Target, a Toll/interleukin-1 receptor domain-containing protein from Verrucomicrobium spinosum (possibly just one domain of it): MPSPEPLRLFISYAQRDIRHLDVFKQNLKVMQMNGLIKTGSEWDQDIRRELDDADIIVFMVSTNFLASDYIRGVEMARAIQRKEASEAELVTLLLEPDCGWKDPHQLKLRGTDQTITCNLKKYQAIHPRNRKAARWPTTANAFNHVEPALTKLRETILARRPVGEFLPRHRPTG

Starting binder, a nanobody of 114 residues: QVQLVESGGGLVQAEGSLRLSCLVSGDTSDYPSAGWYRQAPGKQREFVARITSSGRKIYADSVRGRFTISKDNSKKTLYLQMGSLQPEDTAVYYCRLLLPIVYWGQGTQVTVSS

This is the structural model for those sequences.
Amino acid sequence: MPSPEPLRLFISYAQRDIRHLDVFKQNLKVMQMNGLIKTGSEWDQDIRRELDDADIIVFMVSTNFLASDYIRGVEMARAIQRKEASEAELVTLLLEPDCGWKDPHQLKLRGTDQTITCNLKKYQAIHPRNRKAARWPTTANAFNHVEPALTKLRETILARRPVGEFLPRHRPTG
Amino acid sequence: QVQLVESGGGLVQAEGSLRLSCLVSGDTSDYPSAGWYRQAPGKQREFVARITSSGRKIYADSVRGRFTISKDNSKKTLYLQMGSLQPEDTAVYYCRLLLPIVYWGQGTQVTVSS
Repeated sequence: MPSPEPLRLFISYAQRDIRHLDVFKQNLKVMQMNGLIKTGSEWDQDIRRELDDADIIVFMVSTNFLASDYIRGVEMARAIQRKEASEAELVTLLLEPDCGWKDPHQLKLRGTDQTITCNLKKYQAIHPRNRKAARWPTTANAFNHVEPALTKLRETILARRPVGEFLPRHRPTG
Repeated sequence: QVQLVESGGGLVQAEGSLRLSCLVSGDTSDYPSAGWYRQAPGKQREFVARITSSGRKIYADSVRGRFTISKDNSKKTLYLQMGSLQPEDTAVYYCRLLLPIVYWGQGTQVTVSS
């Protein structure tokens, strides 16, 4: 059985949370070295292509994340579309569990006049190891409990499950 | 106003080949993600192959090495070259396009006889 290609992980984060991103990436190093995942470029002009190619999308959710017009207008809306269309898996890391992430959020679908109302509690969310922490710590091993969740998502993707719960927007025949 | 029209299905003997086409028409300037799914009688619709905007090709394990997805942007056509067909590949094959919303074609029947 040939080794599968590494799954592409896209991480959406607010610039002010870069310390959390750096620690998270270090905690992923073993998975990357074993060829299980790979991460794309940091945010730059190629971010959209990496978001469209990702197998797993990680939101690093904080007050800063939710307040960013760029994240909402570019990354969240497209990521939600891809998750709802079963093209990618989505997981949320709650950098600040009390930041209002459960509230409805209005997202504009790129290239349309449509907006959608999104509630992130519909998707898998991971808390800091200490569930009462106001903020995810940035200690060296702070994200190690995320690895098993990513491994399970990878196994799910590789199993090629039937698309049993997608919701087509148009009628299949005229 | 996007429409997807599949063609190329039919009856074929085991170990045979078919090429499915999906013509994309309507008001779209690009389609960053396009793919093929299939549904056998009494089974759930399952993923077959997908091609991303960057050209990355992703296959279900059951078809890897036998099927090839491709697209021709100038003709607005998505293809699925199916080789080494087996009876288990018998299904209705659907083209899917992910834009701001999901579009499906009507499906084309592929029947593989032993």

The site is a highly charged surface of the target. Its helices contribute R48, R49, D52, D53, R78, Q81, R82, A85 and R161, a strand supplies R8, and loops add residues such as E5, D55, E87, L109, T112, P162 and V163. Numbering runs sequentially along each chain, without an antibody scheme.

All structures and outcomes here come from calculation, and none from experiment. Each mutant is compared with the baseline, the best design up to that point. The first baseline is the starting nanobody, which the calculation cannot place reliably on the target.

## Mutant 1: L98H

Binder L98, in CDR3, has no known partner while the pose is uncertain. What happens when this hydrophobic side chain becomes a more polar histidine?

Prediction: The mutant ranks lower. Its placement is also unreliable, so no contact explains the drop.

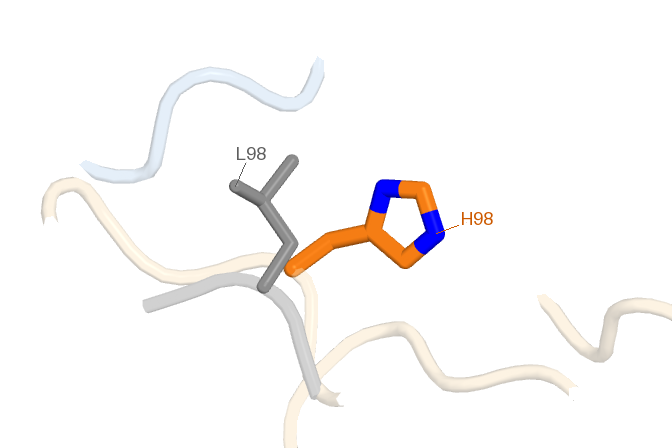
L98H has no target residue near enough to draw; close-ups show the old side chain in gray, the new one in orange and target residues in blue. Throughout, dashed lines are the polar contacts of just the one model drawn; a bond that most other predictions lack is treated as absent in the text.

## Mutant 2: I58Y

Binder I58, in CDR2, likewise has no contacts that can be assigned. How does a larger, aromatic tyrosine fare here?

Prediction: The calculation disfavors I58Y. The pose remains unsettled, leaving the cause unknown.

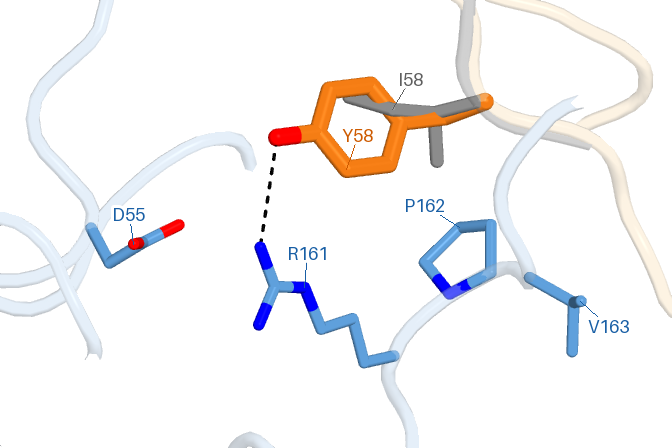
I58Y is shown with target D55, R161, P162 and V163.

## Mutant 3: Y103S

Binder Y103, in CDR3, has no established partner either. What follows from removing its ring while keeping a hydroxyl group?

Prediction: Predicted affinity is lower. There is still no dependable complex from which to read a reason.

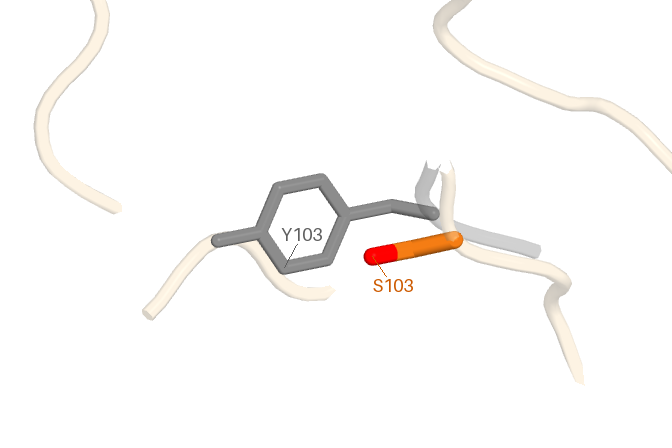
Y103S is shown with no target residue in drawing range.

## Mutant 4: S54G and G55Y

Neither of these CDR2 neighbors has a defined contact. What does the binder make of losing a side chain at 54 and gaining a ring at 55?

Prediction: The rank is about unchanged, and the starting design stays the baseline. Binder G54 grazes target R49 and D53, while Y55 finds no consistent partner.

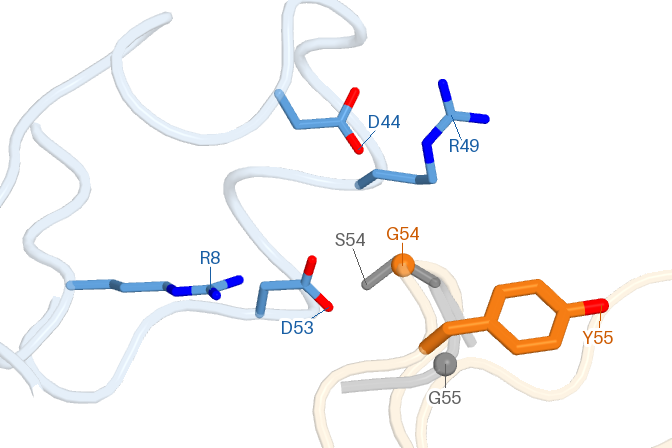
S54G and G55Y are shown with target R8, D44, R49 and D53.

## Mutant 5: Y59W

Binder Y59, in CDR2, has no assignable contacts. Does exchanging its ring for the larger indole of tryptophan matter?

Prediction: Y59W is favored by the calculation and enters the baseline. The nanobody now has a pose clear enough to interpret, yet W59 makes no lasting contact with the target. The benefit may be indirect, perhaps through the shape of CDR2.

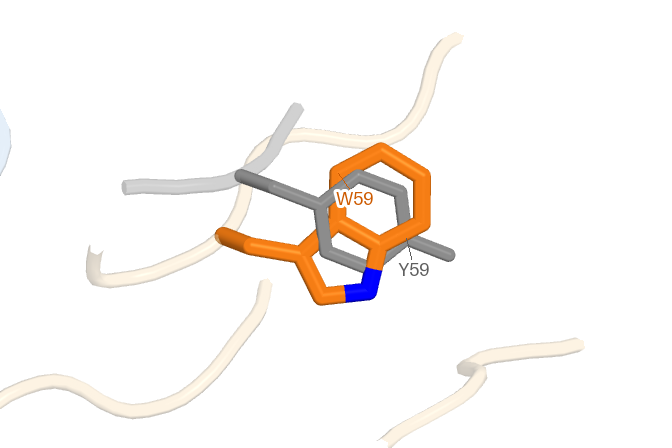
Y59W is shown with no target residue close enough to include.

## Mutant 6: D30H and R50G

Binder D30, in CDR1, brushes target R49. Binder R50, in CDR2, lies against target E87 and forms a salt bridge with it, but also sits near the like charges of target R82 and R161. What is the effect of replacing both charged residues?

Prediction: The mutant ranks far lower and loses its defined pose. The bridge to E87 may be worth more than any relief from repulsion, though D30H could share the blame.

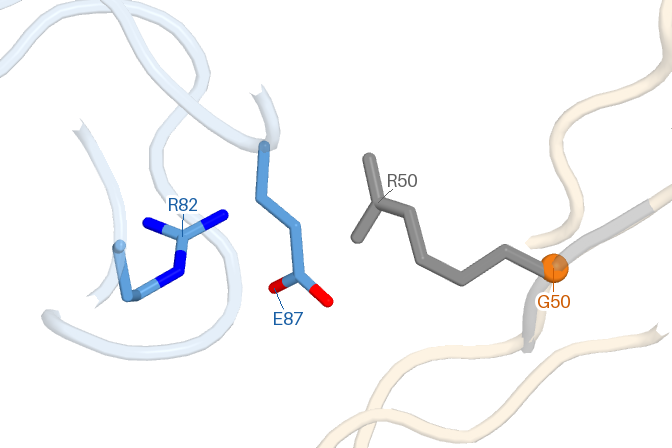
R50G is shown with target R82 and E87.

## Mutant 7: S54G and I58V

In CDR2, binder S54 hydrogen-bonds to target R8 and D53, and binder I58 rests against target R161. How does trimming both side chains play out?

Prediction: Predicted affinity is much lower, and the binder can no longer be placed reliably. Glycine has no hydroxyl and valine has less reach, so two supports may be lost together. Their separate costs are unknown.

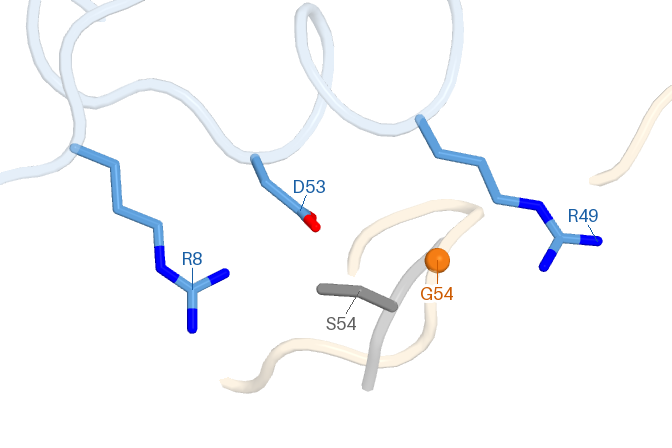
S54G is shown with target R8, R49 and D53.

## Mutant 8: R56K

Binder R56, in CDR2, forms salt bridges with target E5 and D55 and a hydrogen bond to the backbone of target D53. It also lies against target R8 despite their shared charge. How does lysine, also positive, compare?

Prediction: The calculation strongly disfavors R56K, and the pose becomes uncertain. This single replacement suggests that charge alone is not enough. Arginine's flat guanidinium group can donate hydrogen bonds in several directions and stack against another arginine, which lysine's amine cannot match.

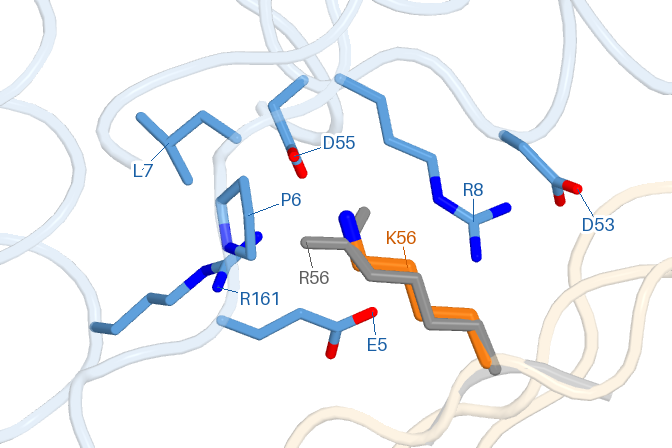
R56K is shown with target E5, R8, D53 and D55 among its neighbors.

## Mutant 9: P32A and I58Y

Binder P32, in CDR1, sits against target D52, while binder I58 leans on target R161. What comes of a small alanine at the first position and a bulky tyrosine at the second?

Prediction: The pair ranks lower, with no trustworthy pose. I58Y is also disfavored alone in mutant 2, so it may contribute here. The effect of P32A cannot be separated out.

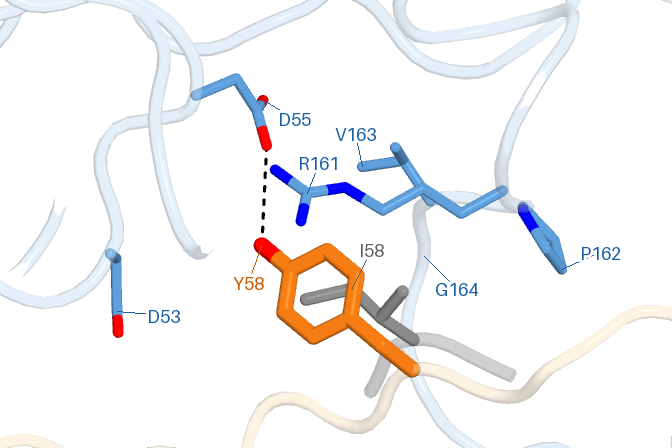
I58Y is shown with target D55, R161, P162 and V163 among the nearby residues.

## Mutant 10: P32M and I101V

Binder P32 contacts target D52, and binder I101, in CDR3, rests on target T112. What happens with a long, flexible methionine at 32 and a shorter valine at 101?

Prediction: Predicted affinity is much higher, and both replacements join Y59W in the baseline. The pose shifts, with M32 lying against target R78 and Q81 and V101 just reaching Q81.

Elsewhere, binder D30 gains a salt bridge with target R48, the backbone of binder Y31 hydrogen-bonds to target R78, and binder S53 hydrogen-bonds to target D52. Binder L98 gives up its backbone bond to R78 and its packing with Q81, and binder L99 loses a backbone bond to Q81. Methionine plausibly suits the nonpolar stems of these long target side chains, but neither replacement is tested alone.

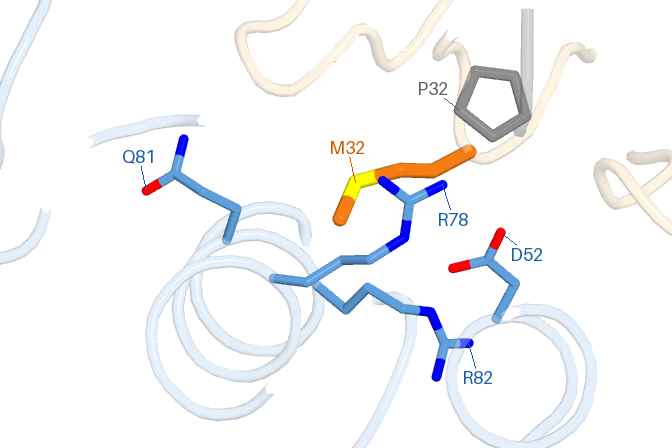
P32M is shown with target D52, R78, Q81 and R82.

## Mutant 11: G55Y

Binder G55, in CDR2, has no regular contact with the target. What does a tyrosine do here on its own?

Prediction: G55Y ranks lower, and Y55 finds no stable partner. The pose moves: binder M32 gains packing with target D52 and binder R56 a salt bridge with target E5, while the backbone of binder Y31 loses its bond to target R78. These mixed changes do not clearly explain the decline.

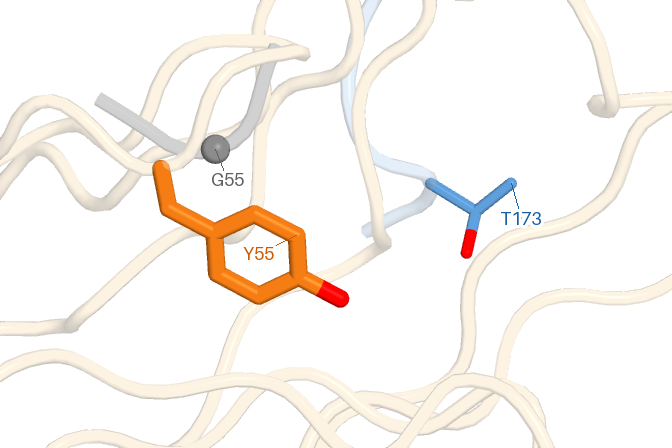
G55Y is shown with target T173.

## Mutant 12: R50N and I58R

Binder R50 lies against target E87 and hydrogen-bonds to its backbone, close to the positive R82 and R161 of the target. Binder I58 only skims target R161 and P162. What if the arginine effectively moves from 50 to 58?

Prediction: The exchange is disfavored by the calculation. N50 hardly reaches E87. R58 takes over the backbone bond and contacts target V163, but it too sits near R82.

As the pose shifts, binder M32 gains contact with target D52, while the hydrogen bonds from binder Y31 to target R78 and from binder S53 to target D52 disappear. Moving the arginine seems to keep some repulsion while disturbing other contacts.

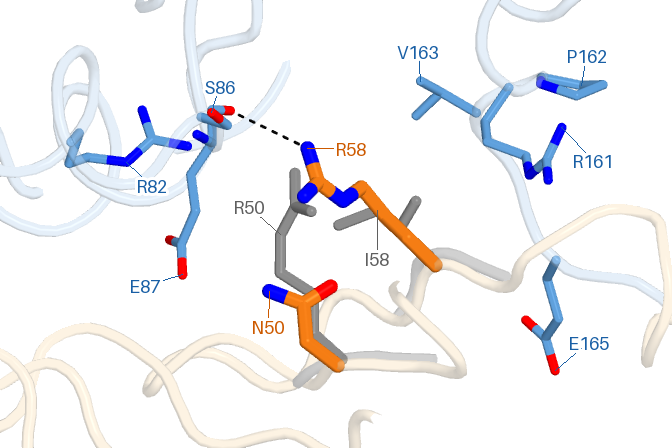
R50N and I58R are shown with target R82, E87, R161, P162 and V163 among their neighbors.

## Mutant 13: Y31V and S54G

Binder Y31, in CDR1, hydrogen-bonds through its backbone to target R78. Binder S54 lies against target R49 and hydrogen-bonds to target D53. How does the design respond when both become smaller?

Prediction: The mutant ranks higher, and both replacements are carried forward. V31 lightly contacts target D52 and R78, and G54 grazes target R49 and D53. In the shifted pose, binder M32, T52 and S53 all gain packing against target D52.

Smaller side chains may let CDR1 and CDR2 settle around that aspartate. However, S54G also appears in the neutral mutant 4 and the strongly disfavored mutant 7, so any benefit probably depends on the surrounding residues.

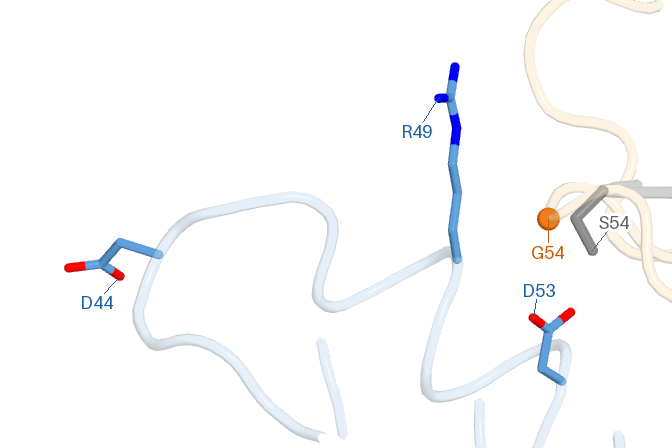
S54G is shown with target D44, R49 and D53.

## Mutant 14: G54H and L98R

Binder G54 makes only glancing contact with target R49 and D53, while binder L98 nestles against target R82 and A85. What is the result of putting histidine and arginine in their places?

Prediction: Predicted affinity is far lower, and no reliable pose remains. R98 would bring positive charge beside R82 in place of a hydrophobic contact, and H54 may crowd the target. Either could be responsible.

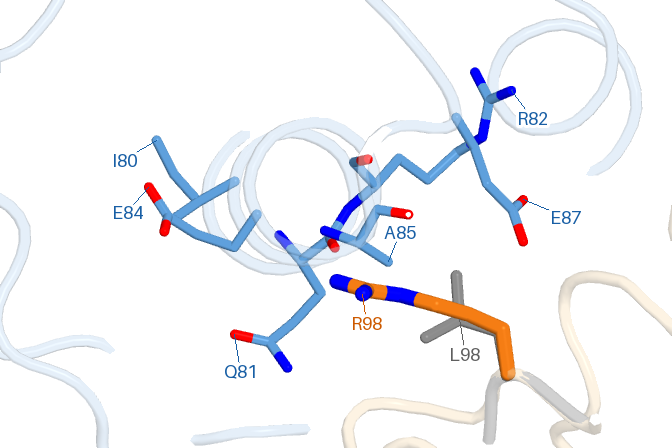
L98R is shown with target Q81, R82, A85 and E87 among the surrounding residues.

## Mutant 15: G54Y and R56V

Binder G54 brushes target R49 and D53. Binder R56 bridges target E5 and D55, lies against target R8 and D53, and bonds to the D53 backbone. How do a tyrosine and a valine fare here?

Prediction: The calculation strongly disfavors the pair and cannot place the binder with confidence. Valine can form none of arginine's side-chain bonds, a likely cause in view of mutant 8. Bulk at 54 may add to the loss.

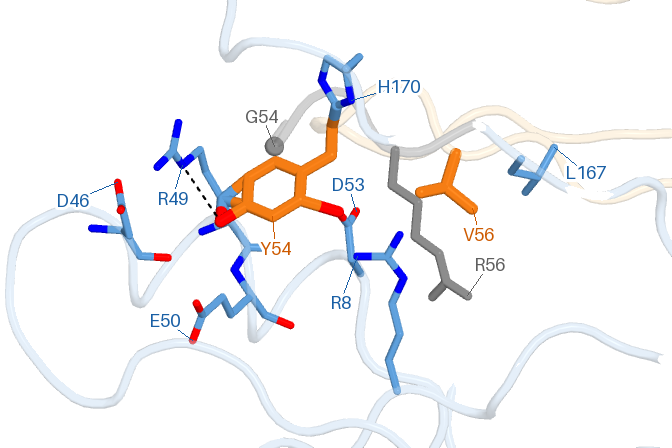
G54Y and R56V are shown with target R8, R49, E50 and D53 among their neighbors.

## Mutant 16: G55Y

In the current baseline, binder G55 just reaches target D53. What does tyrosine do in this setting?

Prediction: The rank is essentially the same, so G55 stays. The pose shifts, and Y55 again has no persistent partner, which may be why the ring brings no gain in any mutant that carries it.

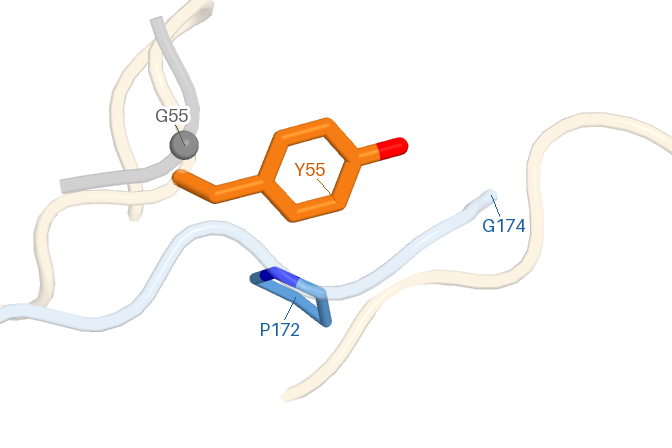
G55Y is shown with target P172 and G174.

## The resulting design

The best design overall is mutant 13, which carries Y31V, P32M, S54G, Y59W and I101V. It ranks far higher than the start, and its modelled interface is moderately confident.

Final sequence: QVQLVESGGGLVQAEGSLRLSCLVSGDTSDVMSAGWYRQAPGKQREFVARITSGGRKIWADSVRGRFTISKDNSKKTLYLQMGSLQPEDTAVYYCRLLLPVVYWGQGTQVTVSS

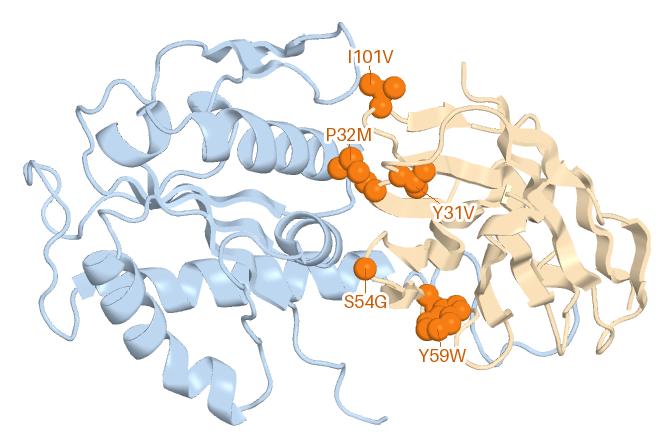
The whole final complex is shown with the target in pale blue, the binder in pale orange and the side chains that differ from the start as orange spheres.

## What this target wants

The predictions favor charges matched to specific partners. The clearest case is arginine at binder position 56, facing target E5 and D55, where even lysine is strongly disfavored. Binder R50 and R96 form salt bridges with target E87, supported by a hydrogen bond from binder S33. The acidic binder D30 pairs with target R48 and R78.

Between these charges, the modelled interface relies on close packing. Binder M32 lies against target D52, R78 and R82, and the small hydroxyl-bearing binder T52 and S53 hydrogen-bond to target D53 and D52, respectively. In CDR3, hydrophobic L98 covers target R82 and A85, while P100 rests on target L109 and T112 and bonds through its backbone to target Q81. Binder positions 33, 52, 53, 96 and 100 are never varied, so their roles are inferred from the model alone. Tryptophan is favored at 59 without steady target contact, and V31, G54 and V101 are supported only as members of pairs.

The predictions argue against replacing binder R56 and find no advantage in tyrosine at 55. They also disfavor every mutant that replaces R50 or I58, puts a ring at 54, or puts histidine or arginine at 98, although most of that evidence comes from paired replacements.